A phenylalanine on one of the target's helices was the most distinctive residue of the site, a lone aromatic ring on a surface rich in aspartate and glutamate. The target was a signal transduction histidine kinase from Alphaproteobacteria, possibly a single domain of it, and its partner was a helical minibinder of 77 residues.

Target sequence: MGFDLHGRAVLVVEDDFYLADDTRQFLEDAGAEVLGPVSAAEEALSLLEIRRPDCAVVDVNLGAGPSFGLASALQARGIPFVFLTGYDRDIVPAEFRDVPCLQKPVDPGKVVGAIVTLESGARNYSKK

Starting binder: MLEEMRRIIRDAFEENDIDFRELMRAKMKSSEKGFEFLAKYIKDEEDLKLLEEIAKNPKDIPRFMAFASIVMAEFRR

Predicted structure:
């Protein structure tokens, strides 16, 4: 069961350097082009104005506590994403209840698997 | 100015042996730290003038670093 993300651009938003770098490496090993990693929502929002990713990995907490402004921007653009969180998933607002959520500490392989699953689900979303 | 940001970053990566992990480490501390890191590699007088203009507008630094992330991804291919 090899993961294949060739031809896909994945935005990684995470402020933990080692997790971000490990996640980038695993995604690149699966063939993805990784945009970032970026550690700040404002840099991520700027990047979205320049380049549209196919999907994203978004940490719930980027240093100032939980924030969902970037998640709202991704939803508004129709960009599928998964959350990473060190919190209970109950902190995630109901409007994001259908967004996959991975609890830290997270194995980078599970992050890649969630992105692959998200890519398959996004294709099925087109009928809504 | 946006095309010039991309060009300056690409030129810096092509002309220098920039350690991408150290760039990533700096930019993940803050956009300002990433900007300062890259600025050390810029020698051209006209490019330095543009960096000074970018530094005057706080919103331009995150935009510059967003371009750095995109160009870095291109170089990793």
């Amino acid at each position: 069961m090899g993961f294949d993300l060739h031809g896909r651009a994945v935005l990684v938003v995470e402020d933990d350097f080692y997790l971000a770098d490990d996640t980038r490496q695993f995604l690149e090993d699966a063939g993805a082009e990784v945009l970032g990693p970026v550690s700040a929502a404002e840099e991520a929002l700027s990047l979205l104005e320049i380049r549209r990713p196919d999907c994203a990995v978004v940490d719930v907490n980027l240093g100032a506590g939980p924030s969902f402004g970037l998640a709202s921007a991704l939803q508004a653009r129709g960009i599928p994403f998964v959350f990473l969180t060190g919190y209970d998933r109950d902190i995630v607002p109901a409007e994001f209840r259908d967004v996959p959520c991975l609890q830290k500490p997270v194995d980078p392989g599970k992050v890649v698997g969630a992105i692959v699953t998200l890519e398959s689900g996004a294709r099925n979303y087109s009928k809504k | 100015m946006l095309e010039e940001m991309r060009r300056i970053i690409r030129d810096a990566f092509e002309e220098n042996d920039i350690d991408f992990r150290e760039l990533m480490r700096a930019k993940m501390k803050s956009s300002e730290k990433g900007f300062e890191f890259l600025a050390k590699y810029i020698k051209d007088e006209e490019d330095l003038k543009l960096l000074e203009e970018i530094a005057k507008n706080p919103k331009d630094i995150p935009r510059f670093m967003a371009f750095a992330s995109i160009v870095m991804a291109e170089f990793r291919r």

All structures and verdicts on binding were computed predictions, untested by experiment.

At the start, the binder's second helix surrounded that ring, the target's Phe17, with Arg21, Met24, Arg25 and Met28. Its fifth helix laid Ala66, Phe67 and Ile70 over the target's Leu47 and Ile50. Between these patches, the target's Glu43 met the binder's Lys27, Ser31, Met65 and Ser69. Each step mutated the best binder so far, called the reference, and was judged against it.

The first step changed phenylalanine 67 to leucine and was predicted to strengthen binding. Both side chains rested against the target's Ile50, but Leu2 of the binder's first helix now reached that residue too. The smaller leucine may have let the aliphatic groups fit together more closely. This design became the reference.

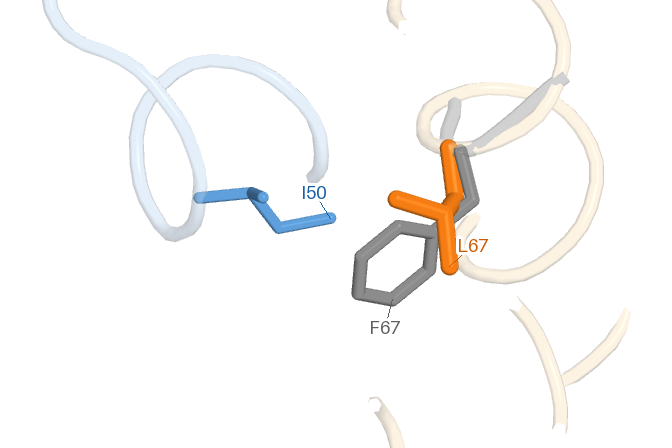
Phenylalanine 67 to leucine beside the target's Ile50, with the old side chain in gray, the new one in orange and target residues in blue. Only one of the repeated predictions is pictured each time, with dashes for its possible hydrogen bonds; the text counts only contacts that most of the models share.

Changing alanine 66 to leucine together with leucine 67 to isoleucine ranked far lower. Leu66 added the target's Ile50 to the alanine's partners, Ser46 and Leu47, but Ile67 made no lasting contact. The binder's Leu2 left Ile50, and its Met28 lost both packing and a backbone hydrogen bond with the target's Ser39. Such scattered losses suggested that the binder had shifted, through either bulk at 66 or branching near the backbone at 67.

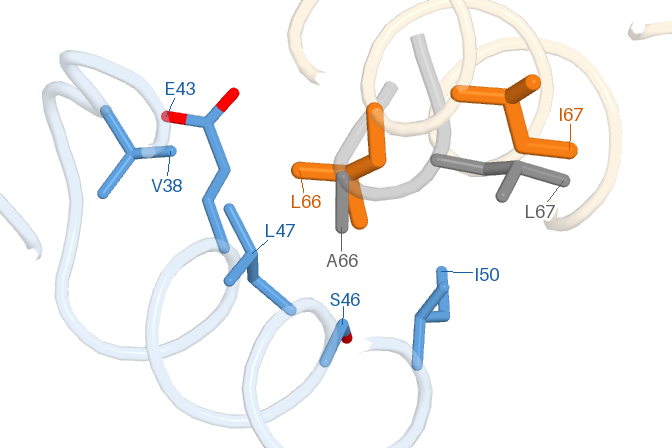
Alanine 66 to leucine and leucine 67 to isoleucine, near the target's Ser46, Leu47 and Ile50.

The third step combined arginine 21 to histidine, arginine 25 to valine, arginine 63 to serine and alanine 73 to tyrosine, and the calculation strongly disfavored it. His21 stayed against the target's Phe17 but lost the salt bridge to Asp21, while Val25 only grazed the ring. The binder's Ser69 also lost its hydrogen bond to the target's Glu43. Ser63 gained a hydrogen bond to the target's Ser46 and Tyr73 leaned on its Glu33, apparently too little compensation.

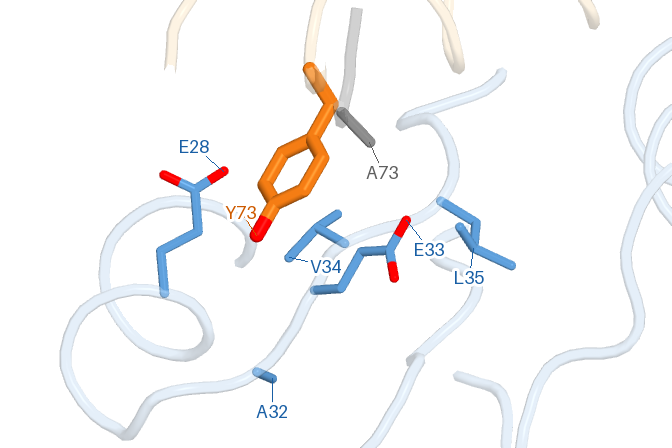
Alanine 73 to tyrosine, near the target's Glu33, Val34 and Leu35.

With leucine 2 to valine and alanine 66 to glutamate, the modelled interaction became much weaker. The binder could no longer be placed reliably, so its new contacts were unknown. Ala66 had sat against the target's Ser46 and Leu47, plausibly a poor place for a carboxylate, and valine offered less reach toward the target's Ile50.

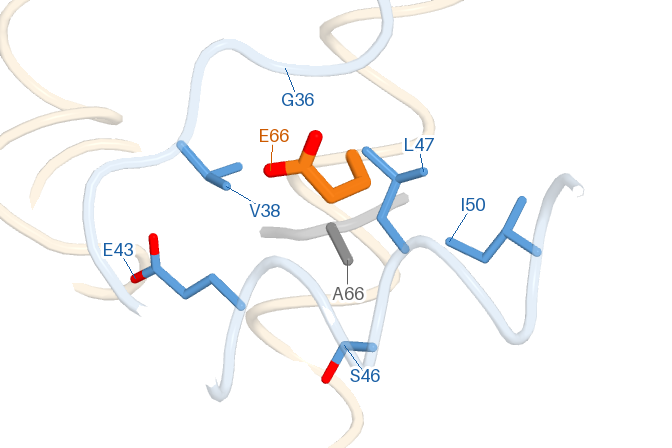
Alanine 66 to glutamate, with the target's Glu43, Ser46, Leu47 and Ile50.

Methionine 24 to tyrosine, arginine 25 to histidine, lysine 27 to histidine and arginine 76 to glutamate came next, in a design far inferior by the score. No trustworthy arrangement of the complex emerged. In the reference, flexible Met24 had fitted among the target's Phe17, Asp21 and Pro37, while Lys27 and Arg76 had paired with its Glu43 and Glu28. A rigid ring in that niche, or the loss of so much positive charge opposite an acidic surface, could have been responsible.

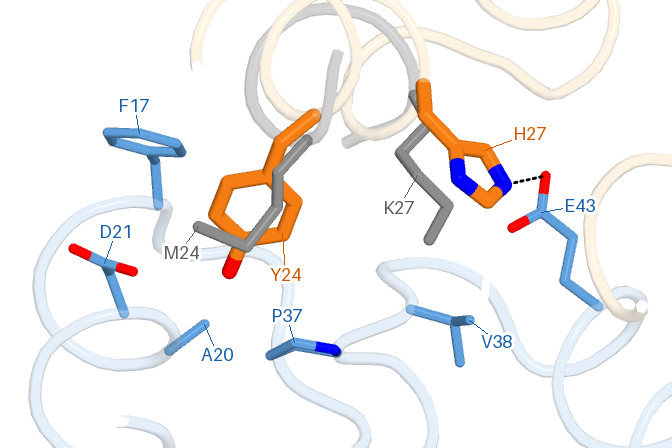
Methionine 24 to tyrosine and lysine 27 to histidine, with the target's Phe17, Asp21, Pro37 and Glu43.

The sixth step changed only the binder's aspartate 17 to proline, and it ranked far lower. Neither residue touched the target consistently, so contacts did not explain the result. Proline restricts the backbone, and here it may have distorted the loop leading into the second helix.

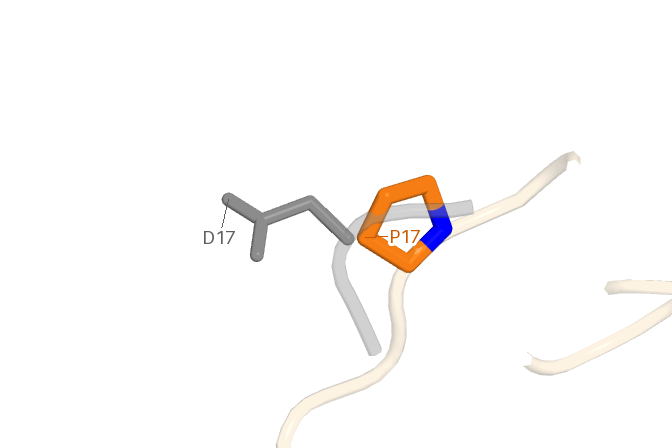
The binder's aspartate 17 to proline, with no target residue near enough to draw.

Together, leucine 2 to tyrosine, arginine 21 to histidine, alanine 66 to arginine and arginine 76 to phenylalanine were predicted to weaken binding greatly. The binder's position became uncertain. The set removed the arginines that had paired with the target's Asp21 and Glu28, and put a long, charged side chain where a methyl group had met its Leu47. No single mutation could be blamed.

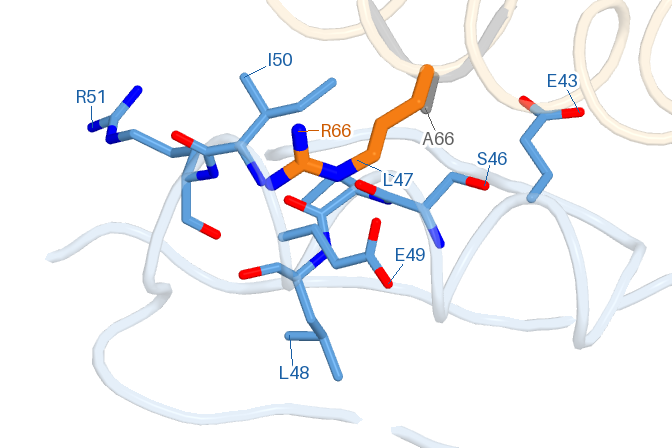
Alanine 66 to arginine, laid onto the earlier design's pose, near the target's Ser46, Leu47 and Ile50.

Arginine 25 to valine, now made alone, was disfavored by the calculation. Both residues lay against the target's Phe17, so no lost contact accounted for the difference. Arginine can spread a long chain and a flat cationic group over an aromatic ring, and it complements an acidic surface, so a short, neutral valine was probably an incomplete substitute.

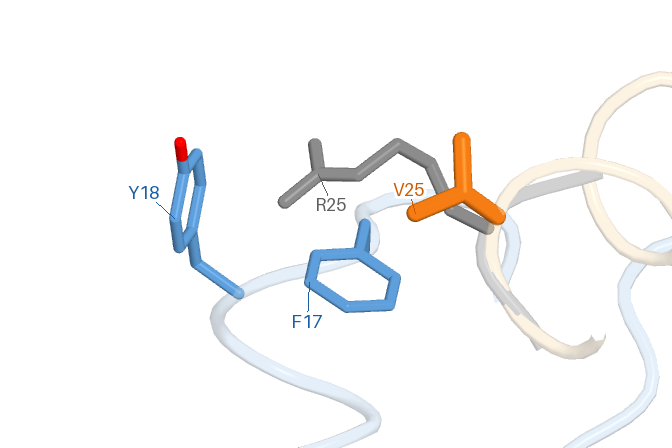
Arginine 25 to valine, beside the target's Phe17 and Tyr18.

The ninth step brought isoleucine 9 to valine, lysine 27 to serine, leucine 67 to methionine and serine 69 to alanine, and the modelled interaction grew stronger. Position 27 gave up a salt bridge to the target's Glu43 and a hydrogen bond to the backbone of its Pro37. Position 69 also lost a hydrogen bond to Glu43, leaving an alanine that just brushed the target's Gly36, Val38 and Leu47. Met67 kept the contact with the target's Ile50, and position 9 stayed out of the interface.

These changes offered no clear reason for a gain. Methionine may have fitted better, or the lost polar pairs may not have repaid the cost of shedding water. All four mutations passed into the new reference.

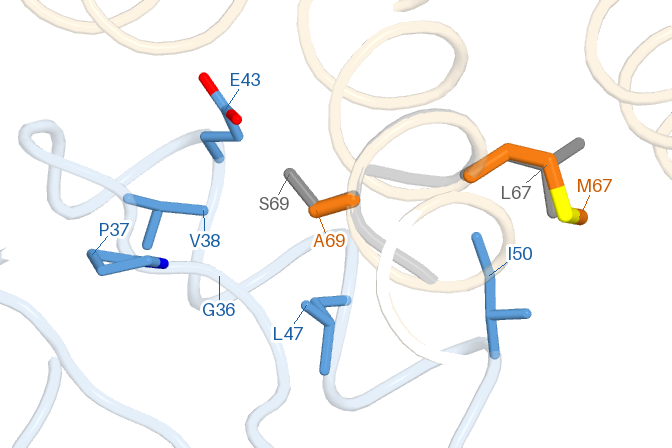
Serine 69 to alanine and leucine 67 to methionine, near the target's Gly36, Val38, Glu43, Leu47 and Ile50.

Leucine 2 to threonine with arginine 21 to glutamate proved far inferior by the score. The calculation found no dependable placement for the binder. Glutamate put a negative charge where arginine had paired with the target's Asp21, making repulsion a likely contributor, although threonine also offered less nonpolar surface to the target's Ile50.

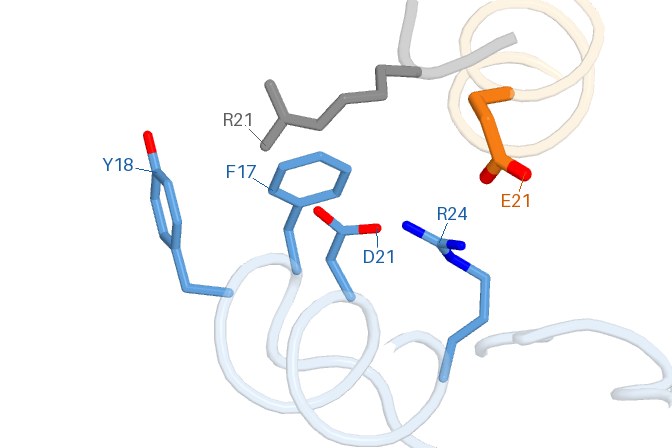
Arginine 21 to glutamate, laid onto the earlier design's pose, near the target's Phe17, Asp21 and Arg24.

The eleventh step joined arginine 21 to phenylalanine, serine 27 to histidine, alanine 66 to serine and arginine 76 to glutamine, and the design ranked much lower. His27 gained a hydrogen bond to the target's Glu43, and Ser66 gained one to the backbone of its Leu47. Phe21 still met the target's Phe17, but the salt bridges to Asp21 and Glu28 were gone, and the binder's Pro62 and Met65 came away from the target's Glu42 and Glu43. The new hydrogen bonds seemed to be worth less than the lost packing and charge pairing.

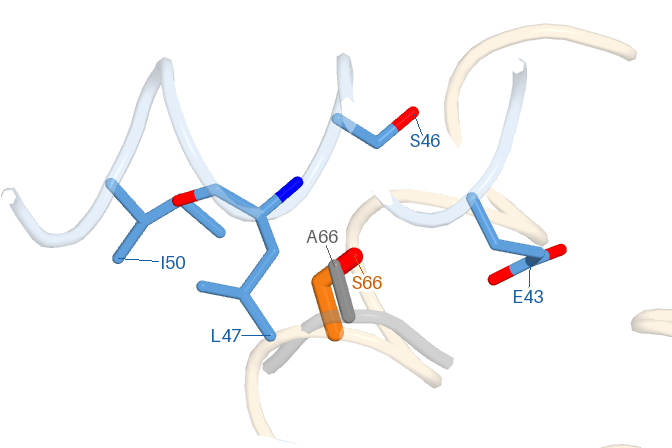
Alanine 66 to serine, near the target's Glu43, Ser46, Leu47 and Ile50.

When serine 27 to histidine was paired with methionine 65 to arginine, the modelled interaction weakened sharply. The geometry of the complex was too uncertain to read. Met65 had lain against the target's Glu43, where arginine might seem a natural partner, but two bulky polar groups may have crowded that glutamate. Histidine at 27 had appeared only in heavily disfavored designs, though never alone.

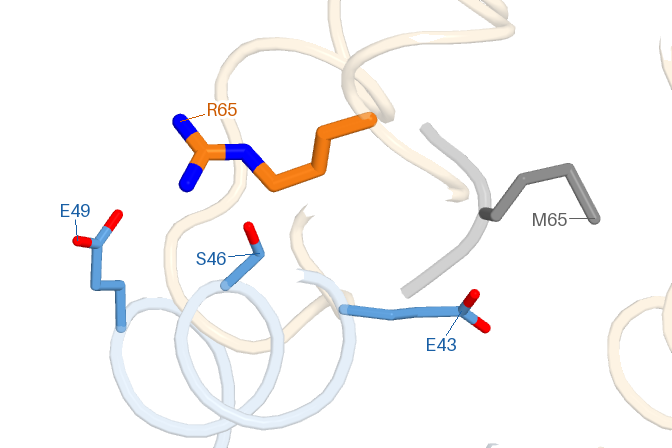
Methionine 65 to arginine, laid onto the earlier design's pose, near the target's Glu43, Ser46 and Glu49.

Arginine 63 to lysine left the ranking essentially unchanged. In the reference, this fifth-helix arginine formed a salt bridge with the target's Glu49, whereas lysine only skimmed Ser46 and Ile50. The bridge apparently contributed little, as is common for ion pairs exposed to water. Arginine was retained.

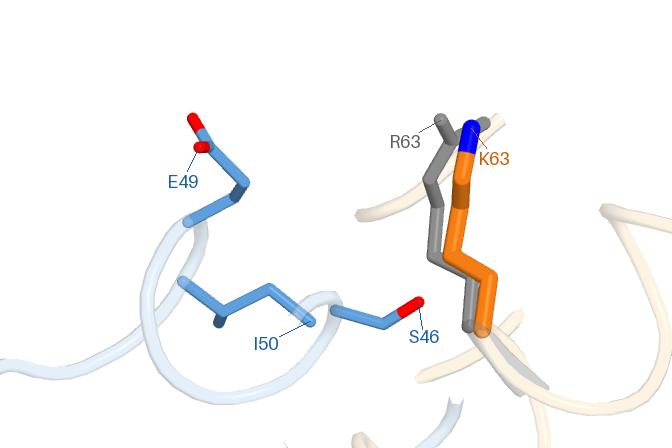
Arginine 63 to lysine, near the target's Ser46, Glu49 and Ile50.

The fourteenth step, arginine 76 to aspartate, was neither favored nor disfavored. Arg76 had formed a salt bridge with the target's Glu28 and a hydrogen bond to the backbone of Gly36, but it had also pressed against the target's like-charged Arg24. Aspartate made no persistent contact, and the binder's Met28 slipped off the target's Ala20. Losing attraction and repulsion together may have roughly balanced out, and the reference stood.

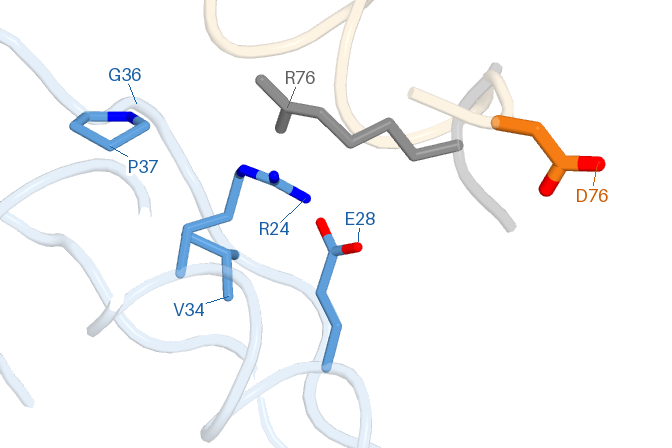
Arginine 76 to aspartate, near the target's Arg24, Glu28 and Gly36.

Isoleucine 42 to valine with alanine 69 to lysine was superior by the score. Where alanine had hardly reached the target, Lys69 lay along Gly36, donated a hydrogen bond to the backbone of Pro37 and formed a salt bridge with Glu43. The fifth helix thus supplied the polar contacts once made by Lys27 from the second. Because the binder's loop residue 42 had no stable target contact, lysine was the likelier cause, though it was not tested separately. Both mutations were carried forward.

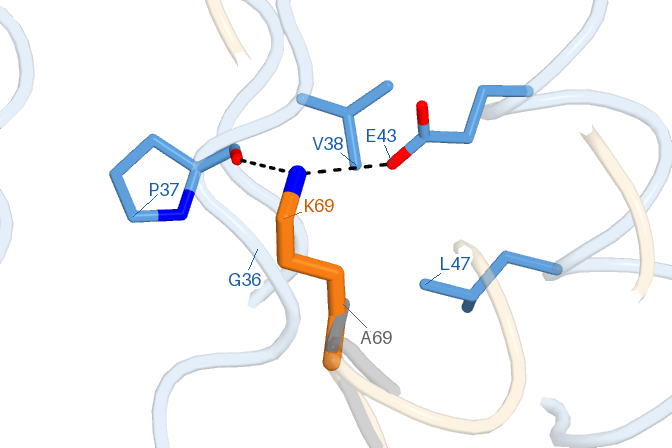
Alanine 69 to lysine, near the target's Gly36, Pro37 and Glu43.

Arginine 76 to aspartate, repeated on this reference, was predicted to weaken binding. Aspartate again lost the salt bridge to the target's Glu28 and the contact with its Arg24, and it was not kept. The contacts did not reveal why a previously neutral mutation now carried a cost. Its effect evidently depended on the rest of the binder, which differed only at positions 42 and 69.

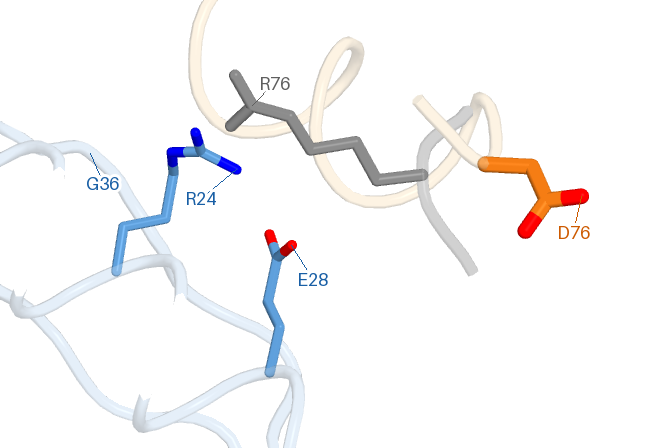
Arginine 76 to aspartate, with the target's Arg24, Glu28 and Gly36.

Glutamate 32 to lysine with arginine 63 to lysine ranked about level with the reference, which remained in place. Position 32, in the third helix, had no regular partner on the target, and either residue at 63 only brushed the target around Ser46 and Ile50. Extra positive charge without a partner appeared to offer little.

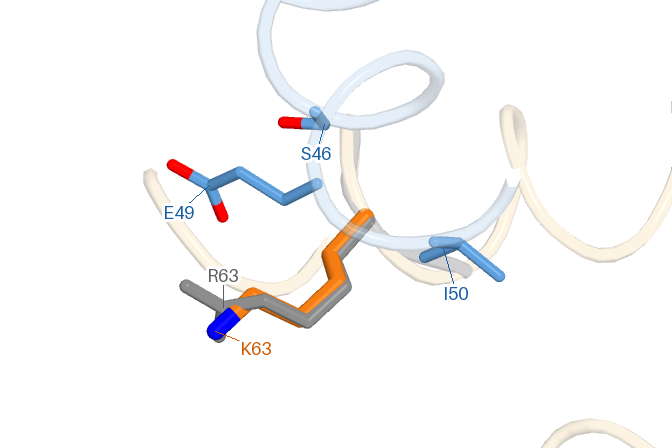
Arginine 63 to lysine, beside the target's Ser46, Glu49 and Ile50.

The best design was therefore that of the fifteenth step, which ranked far above the start and had a confidently predicted interface. It differed from the starting binder in carrying Val9, Ser27, Val42, Met67 and Lys69.

Final binder: MLEEMRRIVRDAFEENDIDFRELMRASMKSSEKGFEFLAKYVKDEEDLKLLEEIAKNPKDIPRFMAMAKIVMAEFRR

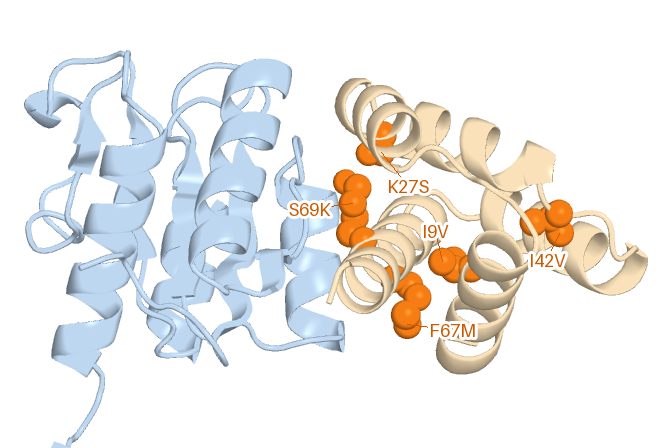
The whole final complex, with the target in pale blue, the binder in pale orange and side chains that differ from the start as orange spheres.

Overall, the predictions favored a binder that covered two nonpolar patches and placed positive charges against particular acidic residues. Around the target's Phe17, that meant flexible methionines at binder positions 24 and 28 and arginines at 21 and 25, with Arg21 also pairing with the target's Asp21. Over the target's Leu47 and Ile50, it meant a small alanine at 66, leucine or methionine at 67, and the binder's Leu2 and Ile70 alongside. Between the patches, the preferred design reached the target's Glu43 and Pro37 backbone with lysine at 69, while the binder's Ser31, Pro62 and Met65 also met Glu43 and position 27 stayed small. In that setting, arginine at 76, facing the target's Glu28, was favored over aspartate.

The predictions argued against proline at binder position 17 and valine at 25, each tested alone. With less certainty, because the mutations came in groups, they also argued against replacing the binder's Leu2 or Arg21, placing histidine at 27, or putting anything larger or more polar than alanine at 66.